Biochemist: The target is a DUF4364 domain-containing protein from Bacillota: MEQNQLTLYKLMILYLIGKVDFPLSNSQVSEFIIEKGYTNYFNVQRAFHELEEEEMLRIKTIRNMSHYSLTEEGKEAIDMFEYQIPNSIKEDIDQFLDEKEYELRKETDLEADFFPAKRDEYTVHLSIKEKDSLLLELNLNVVSREQAVHICDHWNQMHSEIYSTLIQKLLFDDPQS

The starting design is a 71-residue minibinder: GARAEIAAFTPEERDLAFRFTKAFLKLYPLPPNVDQLGTLEELLAHVDVEEVAANFRQYRKAKGIKLAAEQ

Predicted complex (target, then binder):
Amino acid sequence: MEQNQLTLYKLMILYLIGKVDFPLSNSQVSEFIIEKGYTNYFNVQRAFHELEEEEMLRIKTIRNMSHYSLTEEGKEAIDMFEYQIPNSIKEDIDQFLDEKEYELRKETDLEADFFPAKRDEYTVHLSIKEKDSLLLELNLNVVSREQAVHICDHWNQMHSEIYSTLIQKLLFDDPQS
Amino acid sequence: GARAEIAAFTPEERDLAFRFTKAFLKLYPLPPNVDQLGTLEELLAHVDVEEVAANFRQYRKAKGIKLAAEQ
């Protein structure tokens, strides 16, 4: 692979990640680049690896997947080298984000995981974020791994109703008591 | 040339060029550990100076950055 092509893929990754204010997963970025036909999976992963080695990406593990945001060095690099990205590629990225940002954010704003606690007990950690604000964080004690897995699997579907129920019960007065 | 242009940089312009050249070396990875290089001249020893100068001019044009010598 030509070094100039690898550098372009690095800049595309930095540009895409820098356009949002929440972490993006490797698959979210990679699938866009591959679907548009710019390059293949191996070249994208090599670009990611080199950006990590140069400390241009900050990594956070969410639901057992790496998610990325820019370090200050990464922000400076894309600021300095954005001009090297062809306008047609920037337009493709901008359009992708115009169409998909809400869905991508939703995938990132929710957290569900579990950890062993005591013998035969698990702590389930659930959260909802909205932009920079933590809306809800729960720790639940359960008595089997199966219960923990079930709760984590349903969090994505149930979080809005759960949050709404808590707000209704705790913030507003019950008209019938 | 590029060397004469660089020689005319103010200290602030040298710092900008240093940070630009460091990012250039990281994005186009070359053999040395760039984090151990502390001056613009040390970084320039590892690049084609005309190429970096051309890229730095393009960057400055894109950002509207004017050099003291250009005012």

How does it sit?

Structural biologist: The structures and binding effects here all come from computation rather than experiment. The binder's helix 2 lays F20, A23, F24 and L27 around the target's F81, while its R19 and K26 reach acidic side chains. Helix 4 meets the target's D79, M80, Y83 and Q84.

Biochemist: What does the binder swap F24Y do?

Structural biologist: F24 rests against the target's F81. The candidate is about level by the score, so we keep the start. Tyrosine holds the same contact, suggesting there is room for its hydroxyl.

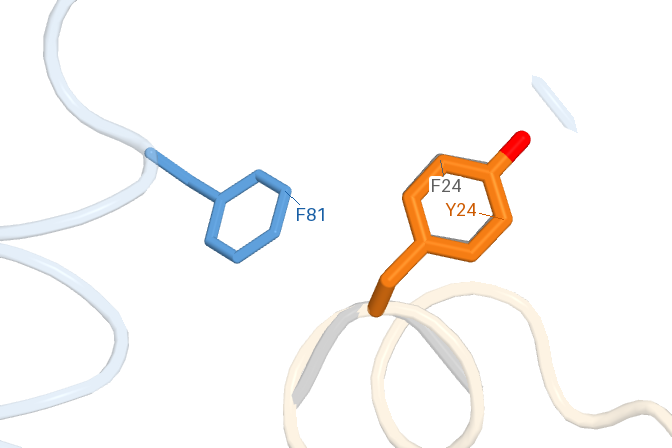
F24Y beside the target's F81, with the old side chain gray, the new one orange and target residues blue. The close-ups each come from a single predicted structure, whose polar contacts are dashed; the text follows the consensus of the predictions, so the two can differ.

Biochemist: And F20P?

Structural biologist: F20 covers the target's M80 and F81. This candidate underperforms badly in silico, with no reliable placement on the target. Proline lacks a backbone amide hydrogen and probably disrupts helix 2.

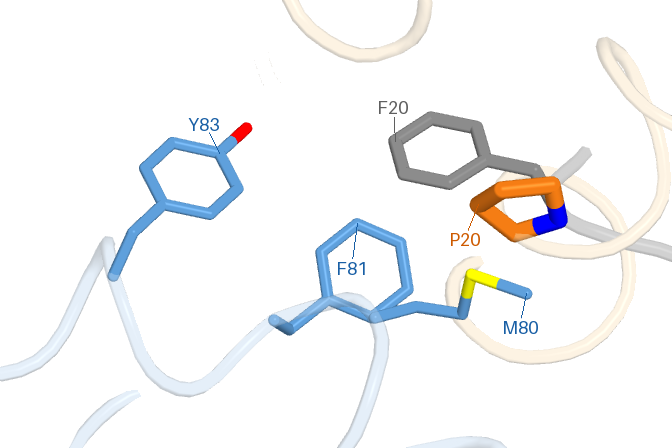
F20P with the target's M80, F81 and Y83.

Biochemist: What about K26E with L27V?

Structural biologist: K26 touches the target's E54 and M56 and salt-bridges to E73; L27 nestles among the target's K10, L11, M56 and F81. The pair is far inferior by the score. No convincing complex emerges. Glutamate may repel the acids and valine may underfill the hollow, but their effects can't be separated.

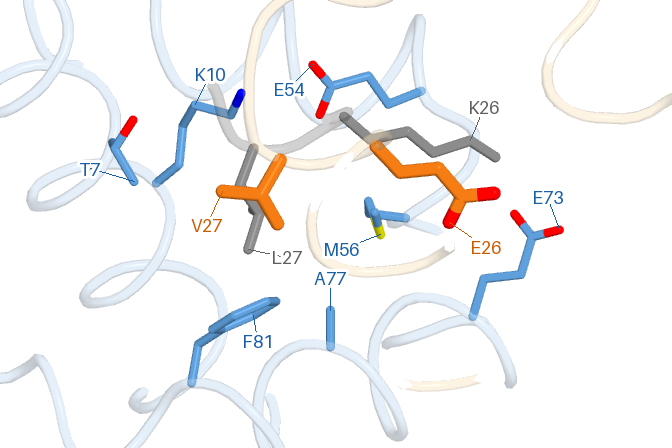
K26E and L27V near the target's K10, E54, M56, E73 and F81.

Biochemist: F24D with K26A?

Structural biologist: These replace a ring on the target's F81 and the lysine paired with its E73. The candidate underperforms heavily in silico, and its position is uncertain. Putting aspartate against a hydrophobic surface could be costly, as could shortening the lysine.

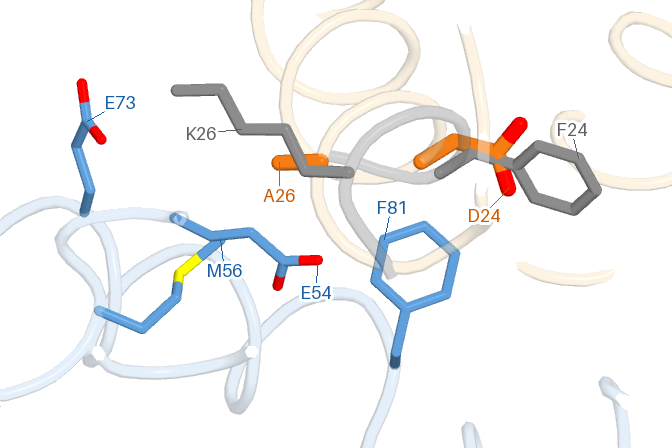
F24D and K26A with the target's E54, M56, E73 and F81.

Biochemist: How about R19P and F20M?

Structural biologist: R19 forms a salt bridge with the target's E76, and F20 lies on its M80 and F81. By the score, this is greatly inferior. There is no dependable pose; another helical proline is my suspect, though methionine may contribute.

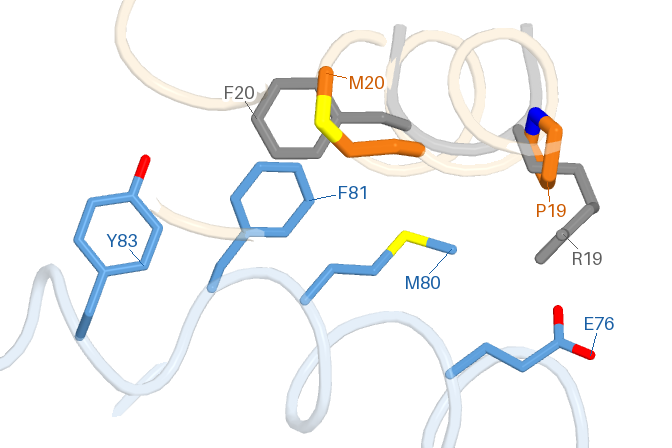
R19P and F20M with the target's E76, M80, F81 and Y83.

Biochemist: And R19A with K26L?

Structural biologist: The old residues pair with the target's E76 and E73, respectively. The candidate underperforms in silico. It finds no clear placement, perhaps because two positive charges facing an acidic surface disappear together.

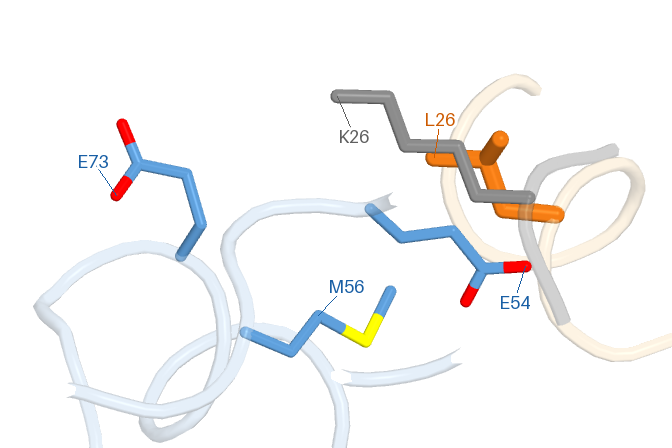
K26L near the target's E54, M56 and E73.

Biochemist: What happens with F20E and P29E?

Structural biologist: F20 contacts the target's M80 and F81, while P29, in a binder loop, only grazes the target's Q3, K10 and E50. This candidate is far superior by the score and becomes the working design. E20 retains both neighbours. E29 lies against Q3 and E50 and salt-bridges to K10, which may outweigh repulsion from the target's E50 and E54. This pair alone can't assign credit.

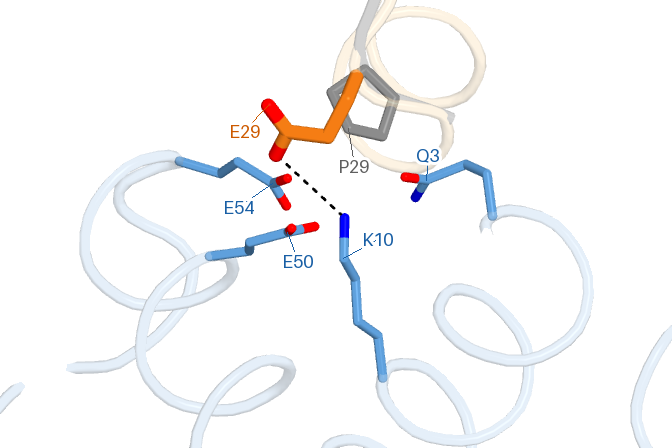
P29E with the target's Q3, K10, E50 and E54.

Biochemist: What if E20F follows?

Structural biologist: E20 sits on the target's M80 and F81. Restoring phenylalanine outperforms it in silico and is carried forward. The ring has the same partners and presumably suits their nonpolar surface better. The working design now differs from the start only by P29E, which isolates that swap as a large gain.

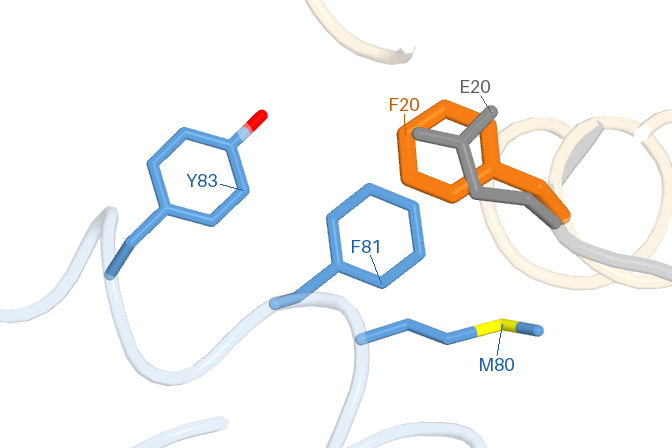
E20F beside the target's M80, F81 and Y83.

Biochemist: L16P together with L27I?

Structural biologist: L16, in helix 2, just brushes the target's M80; L27 fills the hollow by its L11. The result is far inferior by the score. P16 has no stable partner, and I27 keeps the target's M56 and F81 but loses L11 and a backbone hydrogen bond to T7. Helix distortion and altered branching are both plausible causes.

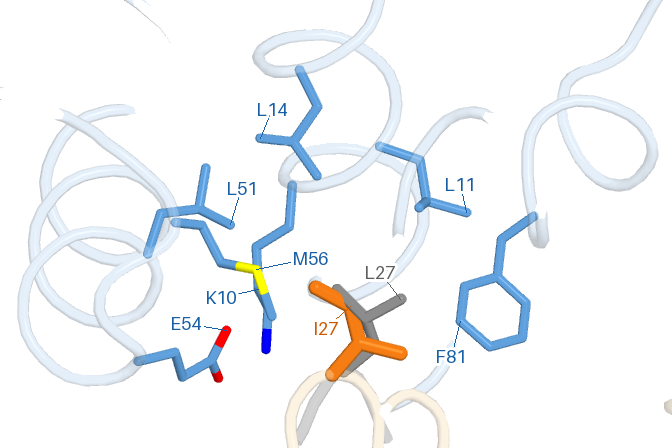
L27I among the target's K10, L11, M56 and F81.

Biochemist: And F20L with Y28F?

Structural biologist: F20 spans the target's M80 and F81; Y28 touches its T7, F81 and Q84, hydrogen-bonding to Q84. In silico, the candidate underperforms by a wide margin. L20 reaches only M80, and F28 keeps its neighbours without the hydrogen bond. Either loss could matter.

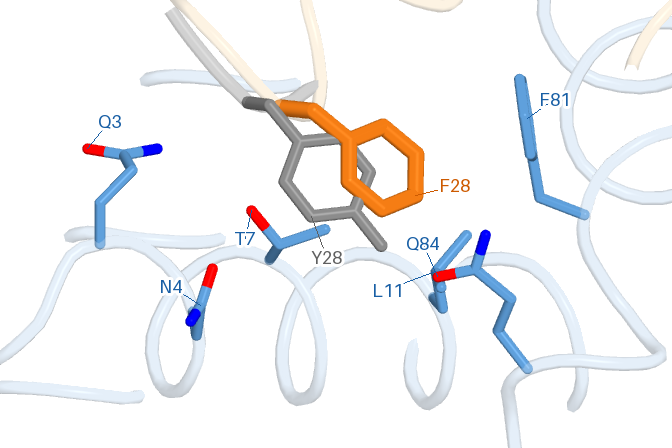
Y28F with the target's T7, F81 and Q84.

Biochemist: What does K26V do alone?

Structural biologist: Besides touching the target's M56 and pairing with E73, K26 now hydrogen-bonds with its K10 and E54. Valine is inferior by the score. It still touches E54 and M56, but those polar links vanish and the binder's L27 loses contacts. A short, beta-branched side chain may fit this helix poorly.

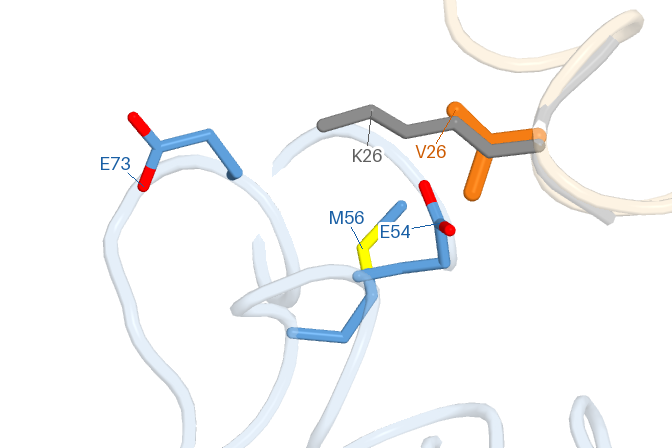
K26V beside the target's E54, M56 and E73.

Biochemist: And L27K?

Structural biologist: L27 is tucked against the target's K10, L11, M56 and F81. Lysine underperforms severely in silico, leaving no trustworthy pose. It would probably bury a positive charge in a greasy hollow next to another lysine.

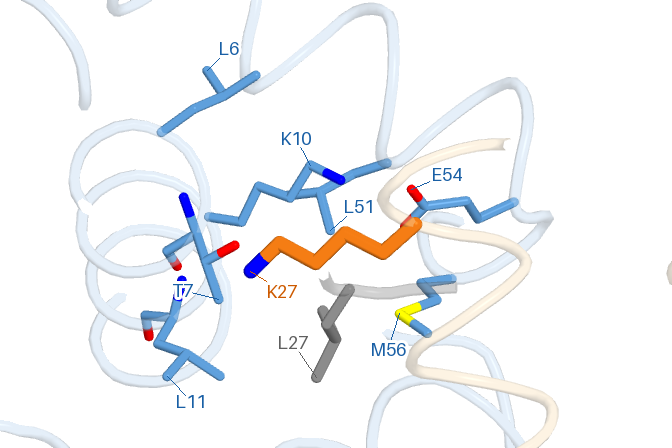
L27K overlaid on the earlier design's pose, near the target's T7, K10, L11 and M56.

Biochemist: How does F20R fare?

Structural biologist: The ring lies across the target's M80 and F81. Arginine is much inferior by the score. It keeps both contacts and even hydrogen-bonds to the target's Y83, while the binder's A23 loses touch with F81. One added bond seemingly can't pay for placing charge on this patch.

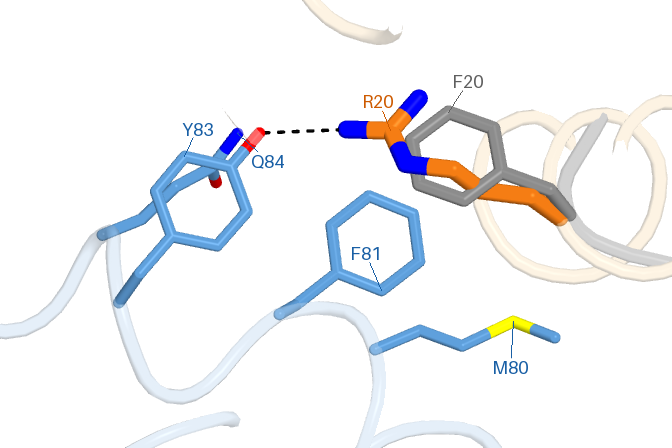
F20R with the target's M80, F81, Y83 and Q84.

Biochemist: What about K26Q?

Structural biologist: This is again the lysine against the target's E54, M56 and E73. Glutamine roughly ties in silico, so the working design stands. Like valine, it keeps E54 and M56 without the salt bridge. That suggests the bridge is dispensable, and valine's problem was more likely shape or polarity.

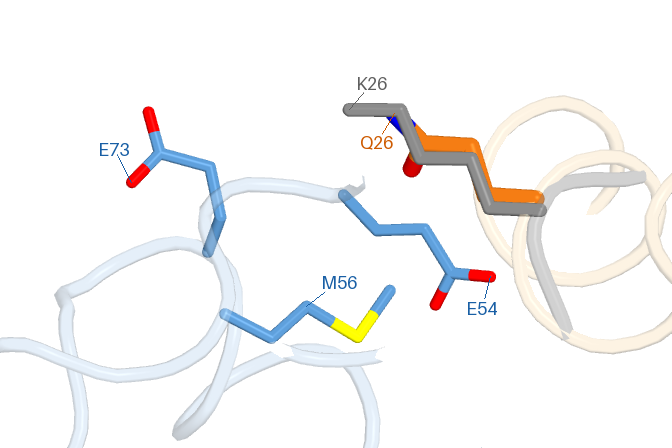
K26Q beside the target's E54, M56 and E73.

Biochemist: F24L with Q58M?

Structural biologist: F24 meets the target's F81, and Q58, on helix 4, its Y83. The candidate underperforms in silico. Both replacements keep those partners, though the binder's R19 and K26 lose some contacts. Nothing there clearly identifies the responsible swap.

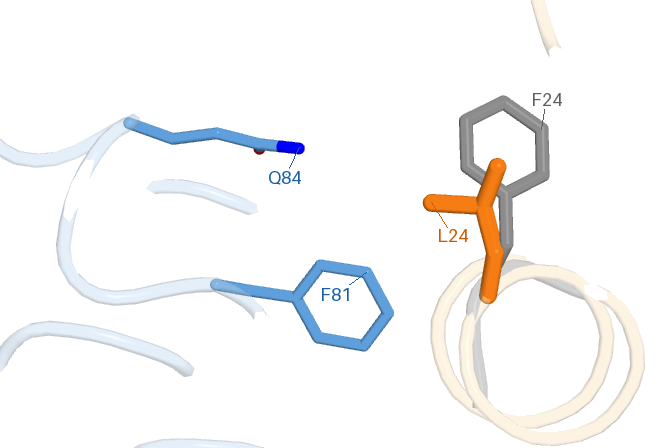
F24L near the target's F81 and Q84.

Biochemist: And F24Y with Y59F?

Structural biologist: F24 leans on the target's F81, and Y59, on helix 4, on its M80 and Y83. This candidate is superior by the score, and both swaps are kept. The rings hold the same partners, while the binder's E29 regains a salt bridge to the target's K10 that the previous working design lacked. F24Y was neutral earlier, which hints at Y59F, but the background differed, and the local contacts don't explain the gain.

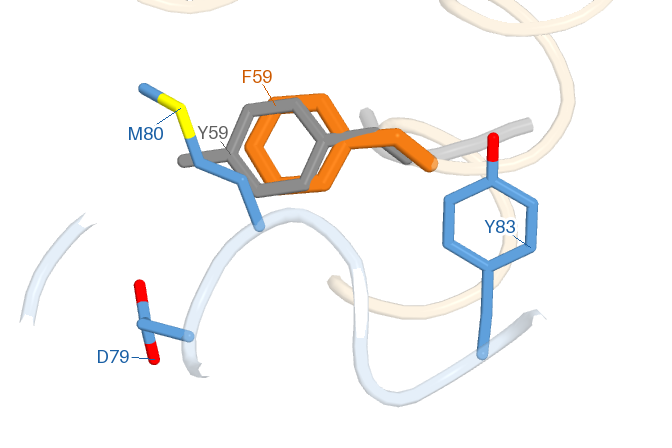
Y59F with the target's D79, M80 and Y83.

Biochemist: What about A23L and A62S?

Structural biologist: A23 touches the target's F81, and A62, on helix 4, scarcely reaches its Y83. The score is essentially unchanged, so neither is adopted. L23 adds the target's E73, E76 and A77, and S62 settles against Y83, but the binder's R19 loses its packing against E76. The gains and losses may cancel.

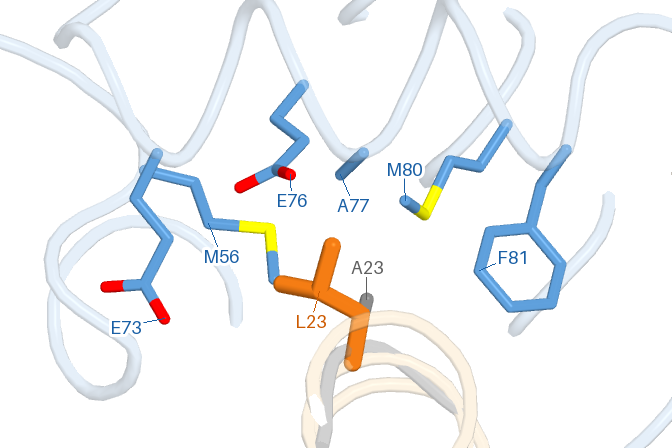
A23L among the target's E73, E76, A77 and F81.

Biochemist: Which design is best overall?

Structural biologist: The one carrying F24Y, P29E and Y59F, which far outperforms the start in silico and has a confidently predicted interface: GARAEIAAFTPEERDLAFRFTKAYLKLYELPPNVDQLGTLEELLAHVDVEEVAANFRQFRKAKGIKLAAEQ

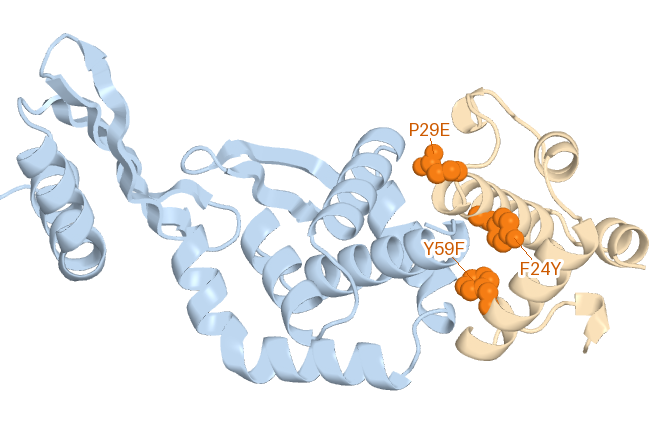
The final complex, with the target pale blue, the binder pale orange and side chains that differ from the start as orange spheres.

Biochemist: So what does this target want from a binder?

Structural biologist: The predictions favor a hydrophobic helix face over the target's L11, M56, M80 and F81. On the binder, that means phenylalanine at 20, leucine at 27, and phenylalanine or tyrosine at 24, with alanine sufficient at 23. The clearest predicted gain is glutamate at 29, within reach of the target's K10, although that salt bridge isn't present in every model.

Around this core, binder position 26 favors lysine or glutamine over valine. The best model also places the binder's F59 against the target's M80 and Y83, and has polar links from binder to target: R19 to E76, Y28 to Q84, N55 to Y83 and Q84, and K63 to D79. None of these was tested by a single swap.

The predictions argue against proline in helix 2 and against charge at 20, 27 and probably 24. They also show that extra contacts alone need not improve a design.